The surface that this binder covered on the phenylacetate-CoA oxygenase subunit PaaJ, from a Bacteroidota bacterium, consists mostly of loops, with helix and strand alongside. It offers phenylalanine and proline rings to pack against and exposed backbone for hydrogen bonds. All structures and changes in binding described here were computed, and none was checked by measurement.

Target sequence: MNLTPAQVREWLKPIPDPELPSVSIVDMGLIGDIRVAEGKVQVELIPTFAGCPAIALLKSQISERLKAAGIEAEVFVSYQRAWTPERMSPAAWEGLRKAGFAVPRHLSSDPERLFSEVSCPRCGSEAVSLTSPFGPTACRAIFRCHACGEAFELFKPPV

Starting minibinder, 84 residues: SKRRLLEELKKDLERAYRESKSAEEFLRKALAIIKERGIEPDEEAIRRLKEEYKDNYGDDENHIKQLLRQLYMAVWFEVVIKRR

Co-folded model of the target and the binder:
Amino acid sequence: MNLTPAQVREWLKPIPDPELPSVSIVDMGLIGDIRVAEGKVQVELIPTFAGCPAIALLKSQISERLKAAGIEAEVFVSYQRAWTPERMSPAAWEGLRKAGFAVPRHLSSDPERLFSEVSCPRCGSEAVSLTSPFGPTACRAIFRCHACGEAFELFKPPV
Amino acid sequence: SKRRLLEELKKDLERAYRESKSAEEFLRKALAIIKERGIEPDEEAIRRLKEEYKDNYGDDENHIKQLLRQLYMAVWFEVVIKRR
């Protein structure tokens, strides 16, 4: 059975991001090039910034899912491509919003810009304050909404 | 001024980045620079950065560049937000 790279990518789509279970690893842009040759598949994994401790888990989940479909696959981590936010699909951003994350209005390496104009994901108010630049991981920040009283997290991907 | 301090810190951190050959070397130099300026970023934030930047990627340039950005963000928070 000769699969195309696109078919392999669709087969991987149900695998959730370990940190963000509401978002597919495909929609997060963690799957780079897929090469299919001679009945073998090679899958490039592009982890987000920093030391994703889940790399081994992701390799295993990808390999096991493809093996269950009868596909022999090699999963390798890219050293030549850095993950960037442009790799996220609209479905990834929507999944974050549905999970209750704030999404930055300004993807910037400048914290003043990055943290400006943040809205509370629960009530929409901009009367918010940054309480920690890091949450459970470096890709999150913690805010408090002064209108509704909720604490919430901002997802701030590496840029 | 705070703006001048941050600008000088950013330049010093960028120099340390350019001079470092590993994430560990960069982190050591960067924390020393920050300490010399009398800034003490949140210990939990620094601990989390150390854990996330264990040698998973080794000396990858993108890895070290992102560590620079995260450290600067921690410094910015201490200088701009917590000082207020």
């Amino acid at each position: 059975m000769n699969l195309t790279p696109a078919q392999v990518r669709e087969w991987l789509k149900p695998i959730p991001d370990p940190e963000l279970p509401s978002v597919s690893i495909v929609d997060m842009g963690l799957i780079g090039d897929i090469r299919v040759a001679e009945g073998k598949v090679q899958v490039e994994l592009i982890p987000t910034f920093a030391g994703c401790p889940a790399i081994a888990l992701l390799k295993s989940q990808i390999s096991e899912r493809l093996k269950a479909a009868g596909i022999e696959a090699e999963v390798f981590v890219s050293y030549q491509r850095a993950w960037t936010p442009e790799r996220m699909s609209p479905a990834a951003w929507e999944g974050l919003r549905k999970a209750g994350f704030a999404v930055p209005r300004h993807l910037s390496s400048d914290p003043e810009r990055l943290f400006s104009e943040v809205s509370c994901p629960r009530c929409g108010s901009e009367a918010v304050s940054l309480t920690s630049p890091f949450g459970p991981t470096a890709c999150r920040a913690i805010f408090r909404c002064h209108a509704c009283g909720e604490a919430f997290e901002l997802f701030k991907p590496p840029v | 001024s705070k703006r001048r301090l941050l600008e000088e810190l950013k330049k010093d951190l960028e120099r340390a980045y350019r001079e470092s050959k590993s994430a560990e070397e960069f982190l050591r130099k960067a924390l020393a620079i920050i300490k010399e300026r009398g800034i003490e970023p949140d210990e939990e934030a620094i601990r989390r950065l150390k854990e996330e930047y264990k040698d998973n990627y080794g000396d990858d340039e993108n890895h070290i560049k992102q560590l620079l950005r995260q450290l600067y963000m921690a410094v910015w928070f201490e200088v701009v937000i917590k000082r207020r």

The binder made contact through its third and fourth helices and the loop between them. Each step applied a set of substitutions to the reference, meaning the best design so far. Residues belong to the binder unless identified as the target's.

The first step modeled H63->L, Q70->F and M73->L, which appeared to impair binding. F70 kept target F134 but traded target F49 for V159, and L73 no longer reached target K156. R48 and R69 each lost a hydrogen bond to the target backbone, so the added hydrophobic surface may not have repaid the lost polar contacts.

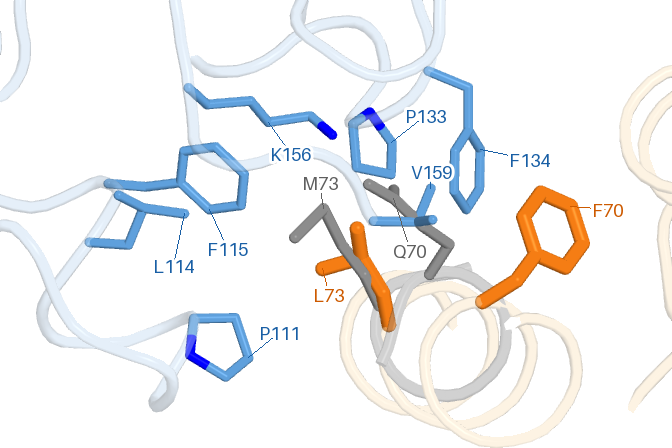
M73->L and Q70->F near target P111, F115 and F134, with old side chains gray, new ones orange and target residues blue. In every panel, a dashed line is a polar contact in that particular model; the text follows the consensus of the predictions, so the two can differ.

A45->L, W76->R and I81->R were predicted to weaken binding severely. The binder could no longer be placed reliably, leaving no new contacts to read. W76 had lain against target P111, E112, F115 and L130, and a charge may suit that largely nonpolar patch poorly, though this step did not isolate it.

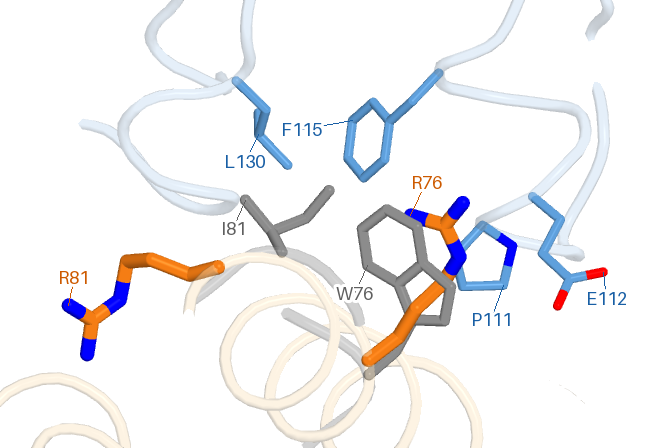
W76->R and I81->R with target P111, E112, F115 and L130.

F26->L, A45->D and N62->D were expected to raise affinity, and all entered the reference. Position 26 stayed out of contact, while the aspartates kept their predecessors' partners, target F134 and A82 respectively. The gains lay nearby: Q66 hydrogen-bonded to the backbone of target W83, H63 met target A82, and R48 met target T137, although Q70 left target F49. This suggests a subtle reseating that cannot be assigned to one substitution.

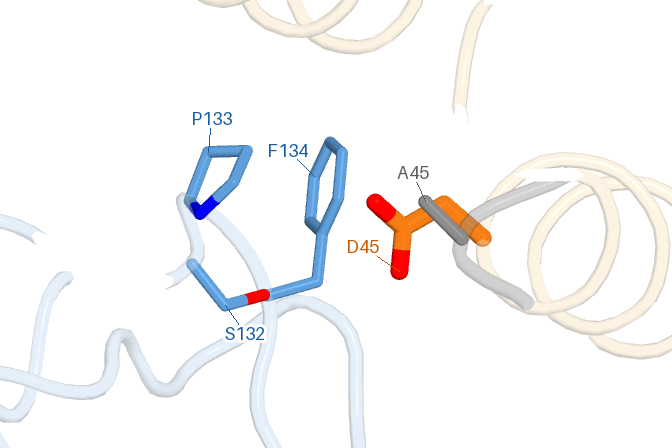
A45->D beside target S132, P133 and F134.

For R48->L, N56->A and D60->S, predicted affinity improved, and this design became the reference. Arginine had hydrogen-bonded to the backbone of target G135 and P136, whereas leucine settled against target F134, T137 and A138. Positions 56 and 60 only grazed target Y79, before and after. Nonpolar packing at 48 is therefore the likeliest explanation, though it was not tested alone.

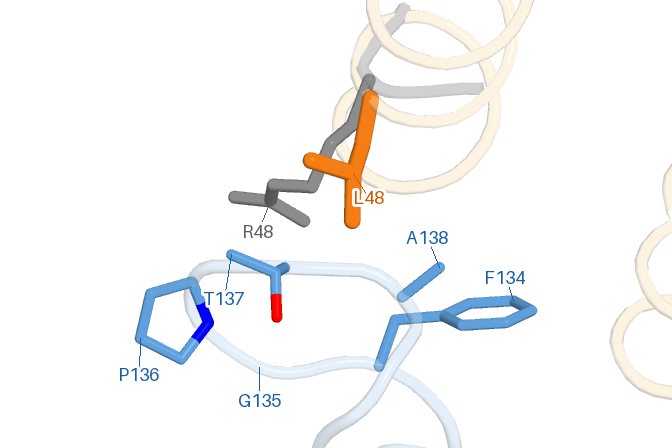
R48->L along the target loop from F134 to A138.

Modeling R69->F, M73->V and W76->F appeared to leave binding about the same, so the reference stood. F69 exchanged a hydrogen bond to the backbone of target V159 for packing on target L114 and P158. V73 lost target K156, which Q70 now hydrogen-bonded. F76 gave up target L130 and the hydrogen bond to target E112, but still covered most of its patch. Gains and losses may have cancelled.

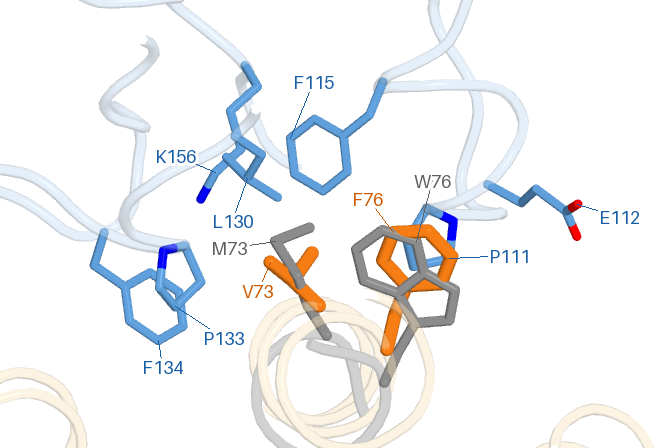
M73->V and W76->F with target P111, E112, F115 and P133.

G58->L, R69->F and M73->V had no clear effect on predicted binding. L58 found target A50, where glycine had made no lasting contact, and F69 again reached target L114 and P158. V73 kept only target F115, a loss perhaps offset by new hydrogen bonds from Q70 to target A138 and K156.

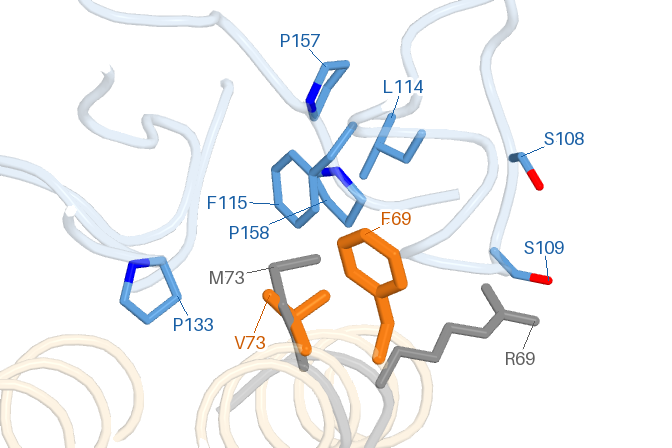
M73->V and R69->F near target S109, L114, F115 and P158.

R69->F, Y72->D and W76->F were expected to leave affinity essentially intact. F69 spread along the target's C-terminal residues, F76 behaved as before, and D72 nearly let go of target P111. The tyrosine's packing there seemed dispensable, at least in this combination.

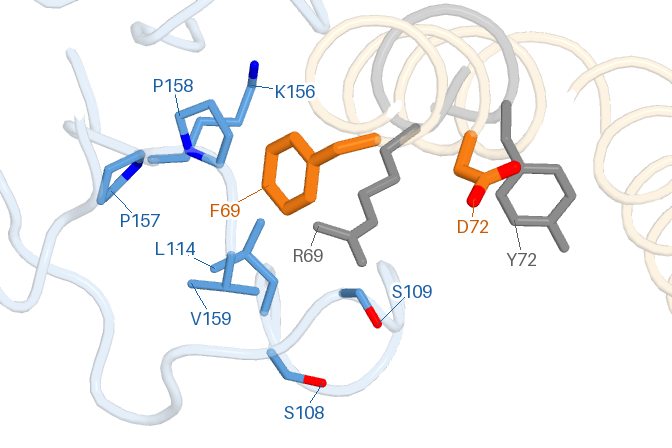
R69->F and Y72->D near target S109, L114, P158 and V159.

For E51->R, H63->Y and R69->L, computed affinity was about unaltered. Position 51 stayed peripheral, and Y63 kept target A82 while swapping target A50 for Y79. L69 still touched target S109 without arginine's hydrogen bond, further evidence that this bond was optional.

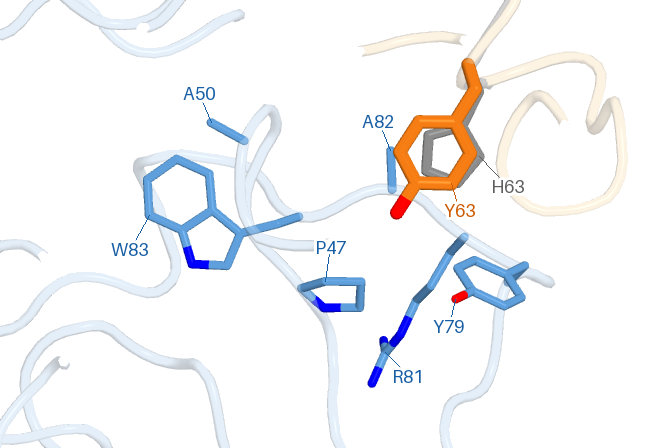
H63->Y among target A50, Y79 and A82.

When L48->M, R69->I and W76->F were modeled, binding appeared largely unaffected. Methionine covered the same target residues as leucine, as one might expect of a flexible nonpolar side chain of similar size. I69 rested on target S109 and P158, and F76 again kept a ring against target P111 and F115.

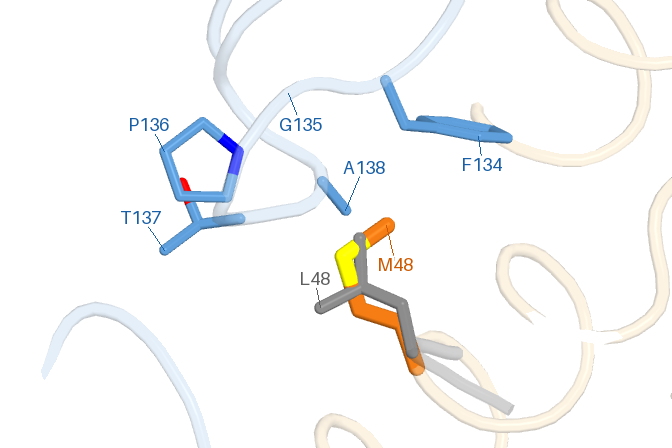
L48->M against target F134, T137 and A138.

D45->M, L48->V and D62->A weakened predicted binding. M45 added target P133, but the shorter V48 held only target T137, and A62 could not make the hydrogen bond that D62 formed with the backbone of target A82 in the reference. Q66 also lost its bond to target W83. Either eroded patch could account for the decline.

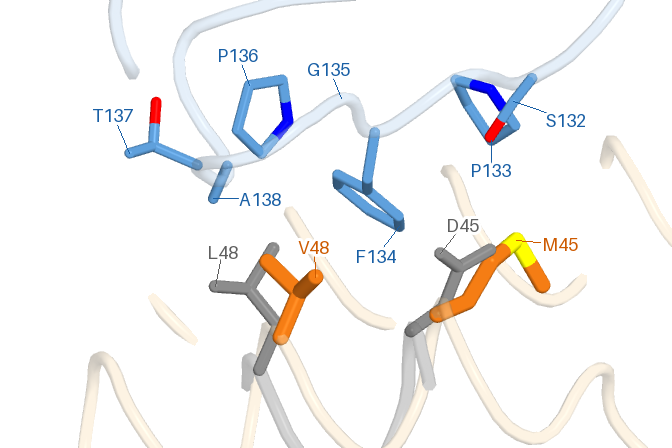
L48->V and D45->M beside target P133, F134 and T137.

E52->D, D62->Y and F77->S were expected to lower affinity. D52 retained the hydrogen bond to the backbone of target A138 but lost packing on target T137 and A138. Y62 bonded to target W83 instead of A82. Where F77 had spanned target L130 through P133, serine reached only the proline. Shortening at 52 and 77 plausibly left too much surface uncovered.

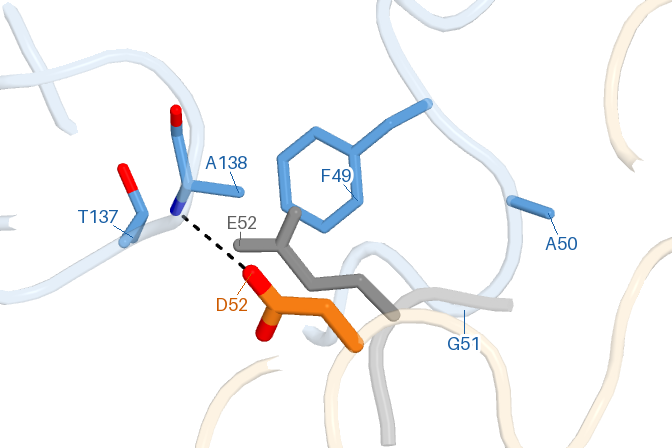
E52->D with target F49, T137 and A138.

For R69->F, Y72->M and W76->R, predicted affinity was badly compromised, and no dependable bound arrangement emerged. F69 had been tolerated earlier, as had the loss of Y72, so suspicion fell on replacing the ring at 76 with arginine, although there were no new contacts to confirm it.

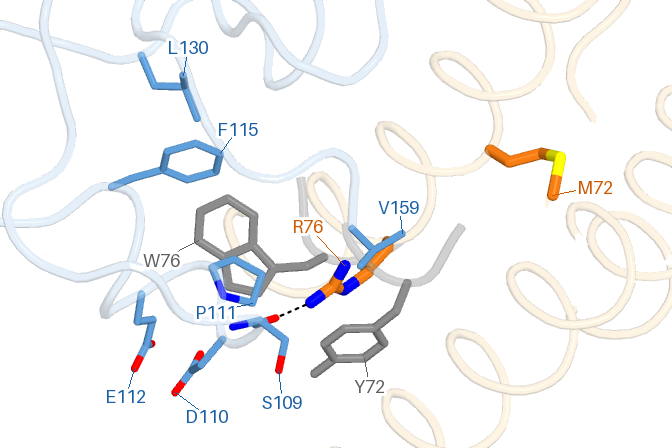
W76->R and Y72->M near target P111, E112 and F115.

The model with L48->M, S60->M and F77->Y appeared to bind much like the reference. M48 again matched leucine's contacts, and M60 made no lasting ones. Y77 preserved the ring's packing and added a hydrogen bond to the backbone of target T131, without evident benefit, perhaps because that bond merely replaced one to water.

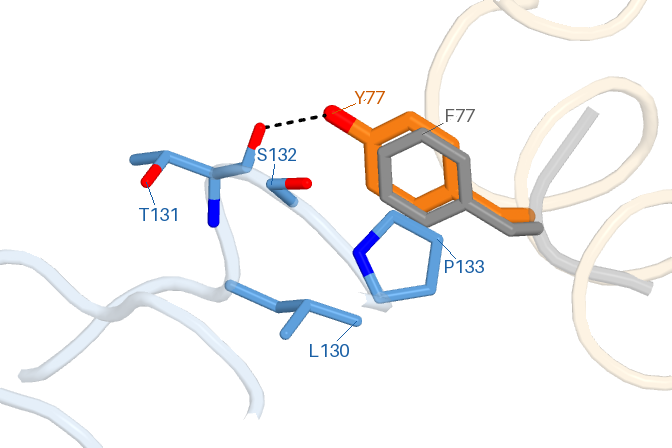
F77->Y along target L130, T131, S132 and P133.

G58->W, M73->V and W76->K greatly weakened predicted binding, and the binder's position became uncertain. V73 had been accommodated before. A bulky tryptophan replacing the loop glycine may have contributed, but a positive side chain at 76 once more accompanied a collapse, despite the nearby acid of target E112.

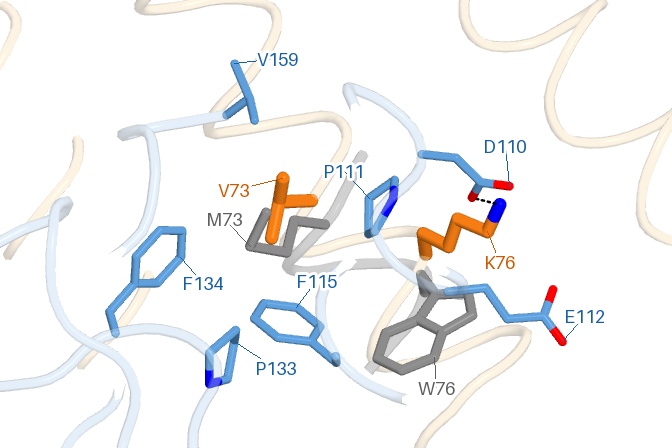
M73->V and W76->K with target P111, E112, F115 and F134.

E52->M, Q70->R and F77->Y were expected to lower affinity sharply. M52 lost the glutamate's packing and hydrogen bonds and only brushed target A50, while R70 reached to target V159. D45 and L48 both came off target F134, suggesting that the third helix had lost its seat. Y77 made its previously tolerated contacts, which points to position 52 or 70.

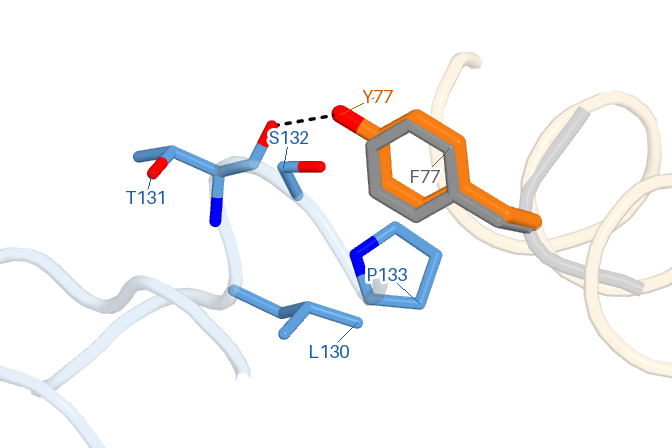
F77->Y beside the target segment from L130 to P133.

For D45->L, L48->K and V80->N, computed affinity was heavily compromised. L45 still met target F134, and position 80 remained marginal. K48 hydrogen-bonded to the backbone of target G135, as arginine once had, but surrendered leucine's packing, and L49 lost target F134. This loop seemed to reward nonpolar cover from position 48 more than a hydrogen bond.

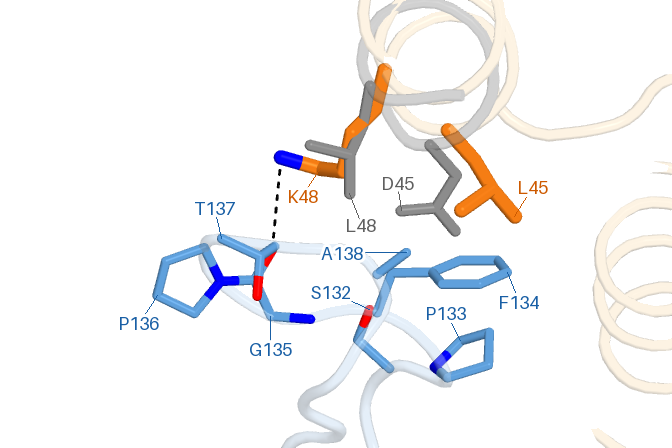
L48->K and D45->L near target F134, G135 and T137.

Modeling Y57->E, Q70->E and M73->I appeared to leave binding roughly unchanged. E57 kept target Y79 but lost target A50, I55 and V77, and I73 released target P133 and K156. E70 formed a salt bridge with that lysine, which may have compensated.

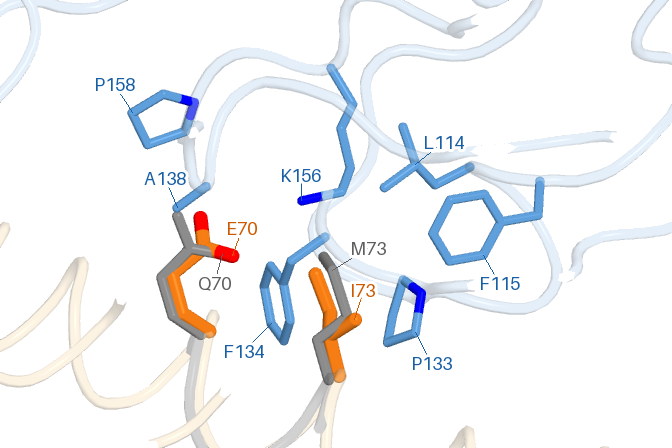
M73->I and Q70->E with target F115, F134 and K156.

The best design overall was the reference from the fourth step, carrying F26->L, A45->D, R48->L, N56->A, D60->S and N62->D. It was predicted to bind far better than the starting design, with a confidently modeled interface.

Final sequence: SKRRLLEELKKDLERAYRESKSAEELLRKALAIIKERGIEPDEEDIRLLKEEYKDAYGDSEDHIKQLLRQLYMAVWFEVVIKRR

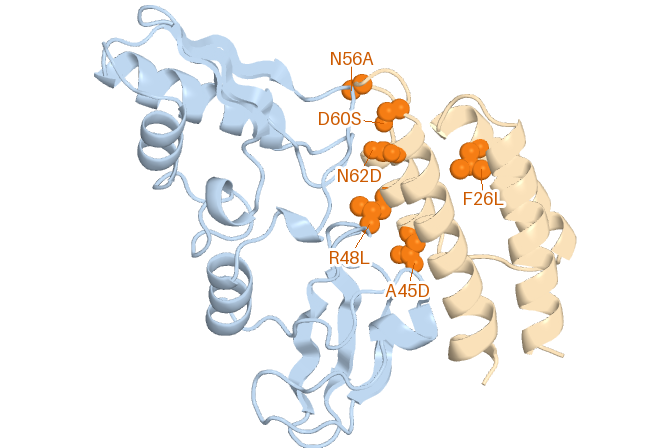
The final complex, with the target pale blue, the binder pale orange and side chains that differ from the start as orange spheres.

The predictions favored a binder that surrounds target F134 and its loop. On the third helix, that meant leucine or methionine at 48 and glutamate at 52, which both packed and bonded to the target backbone. On the fourth, it meant aromatic rings: tryptophan or phenylalanine at 76 against target P111 and F115, and phenylalanine or tyrosine at 77 along target L130 to P133. D62 and Q66 secured another patch by hydrogen bonding to the backbone of target A82 and W83. M73 packed broadly, though valine and isoleucine were tolerated in some combinations, and position 69 accepted several nonpolar side chains.

The predictions argued most strongly against a positive charge at 76. They also disfavored designs with lysine or valine at 48, serine at 77, a replacement for E52, or phenylalanine or arginine at 70. Because substitutions always came in groups, each of these preferences is an inference from combinations.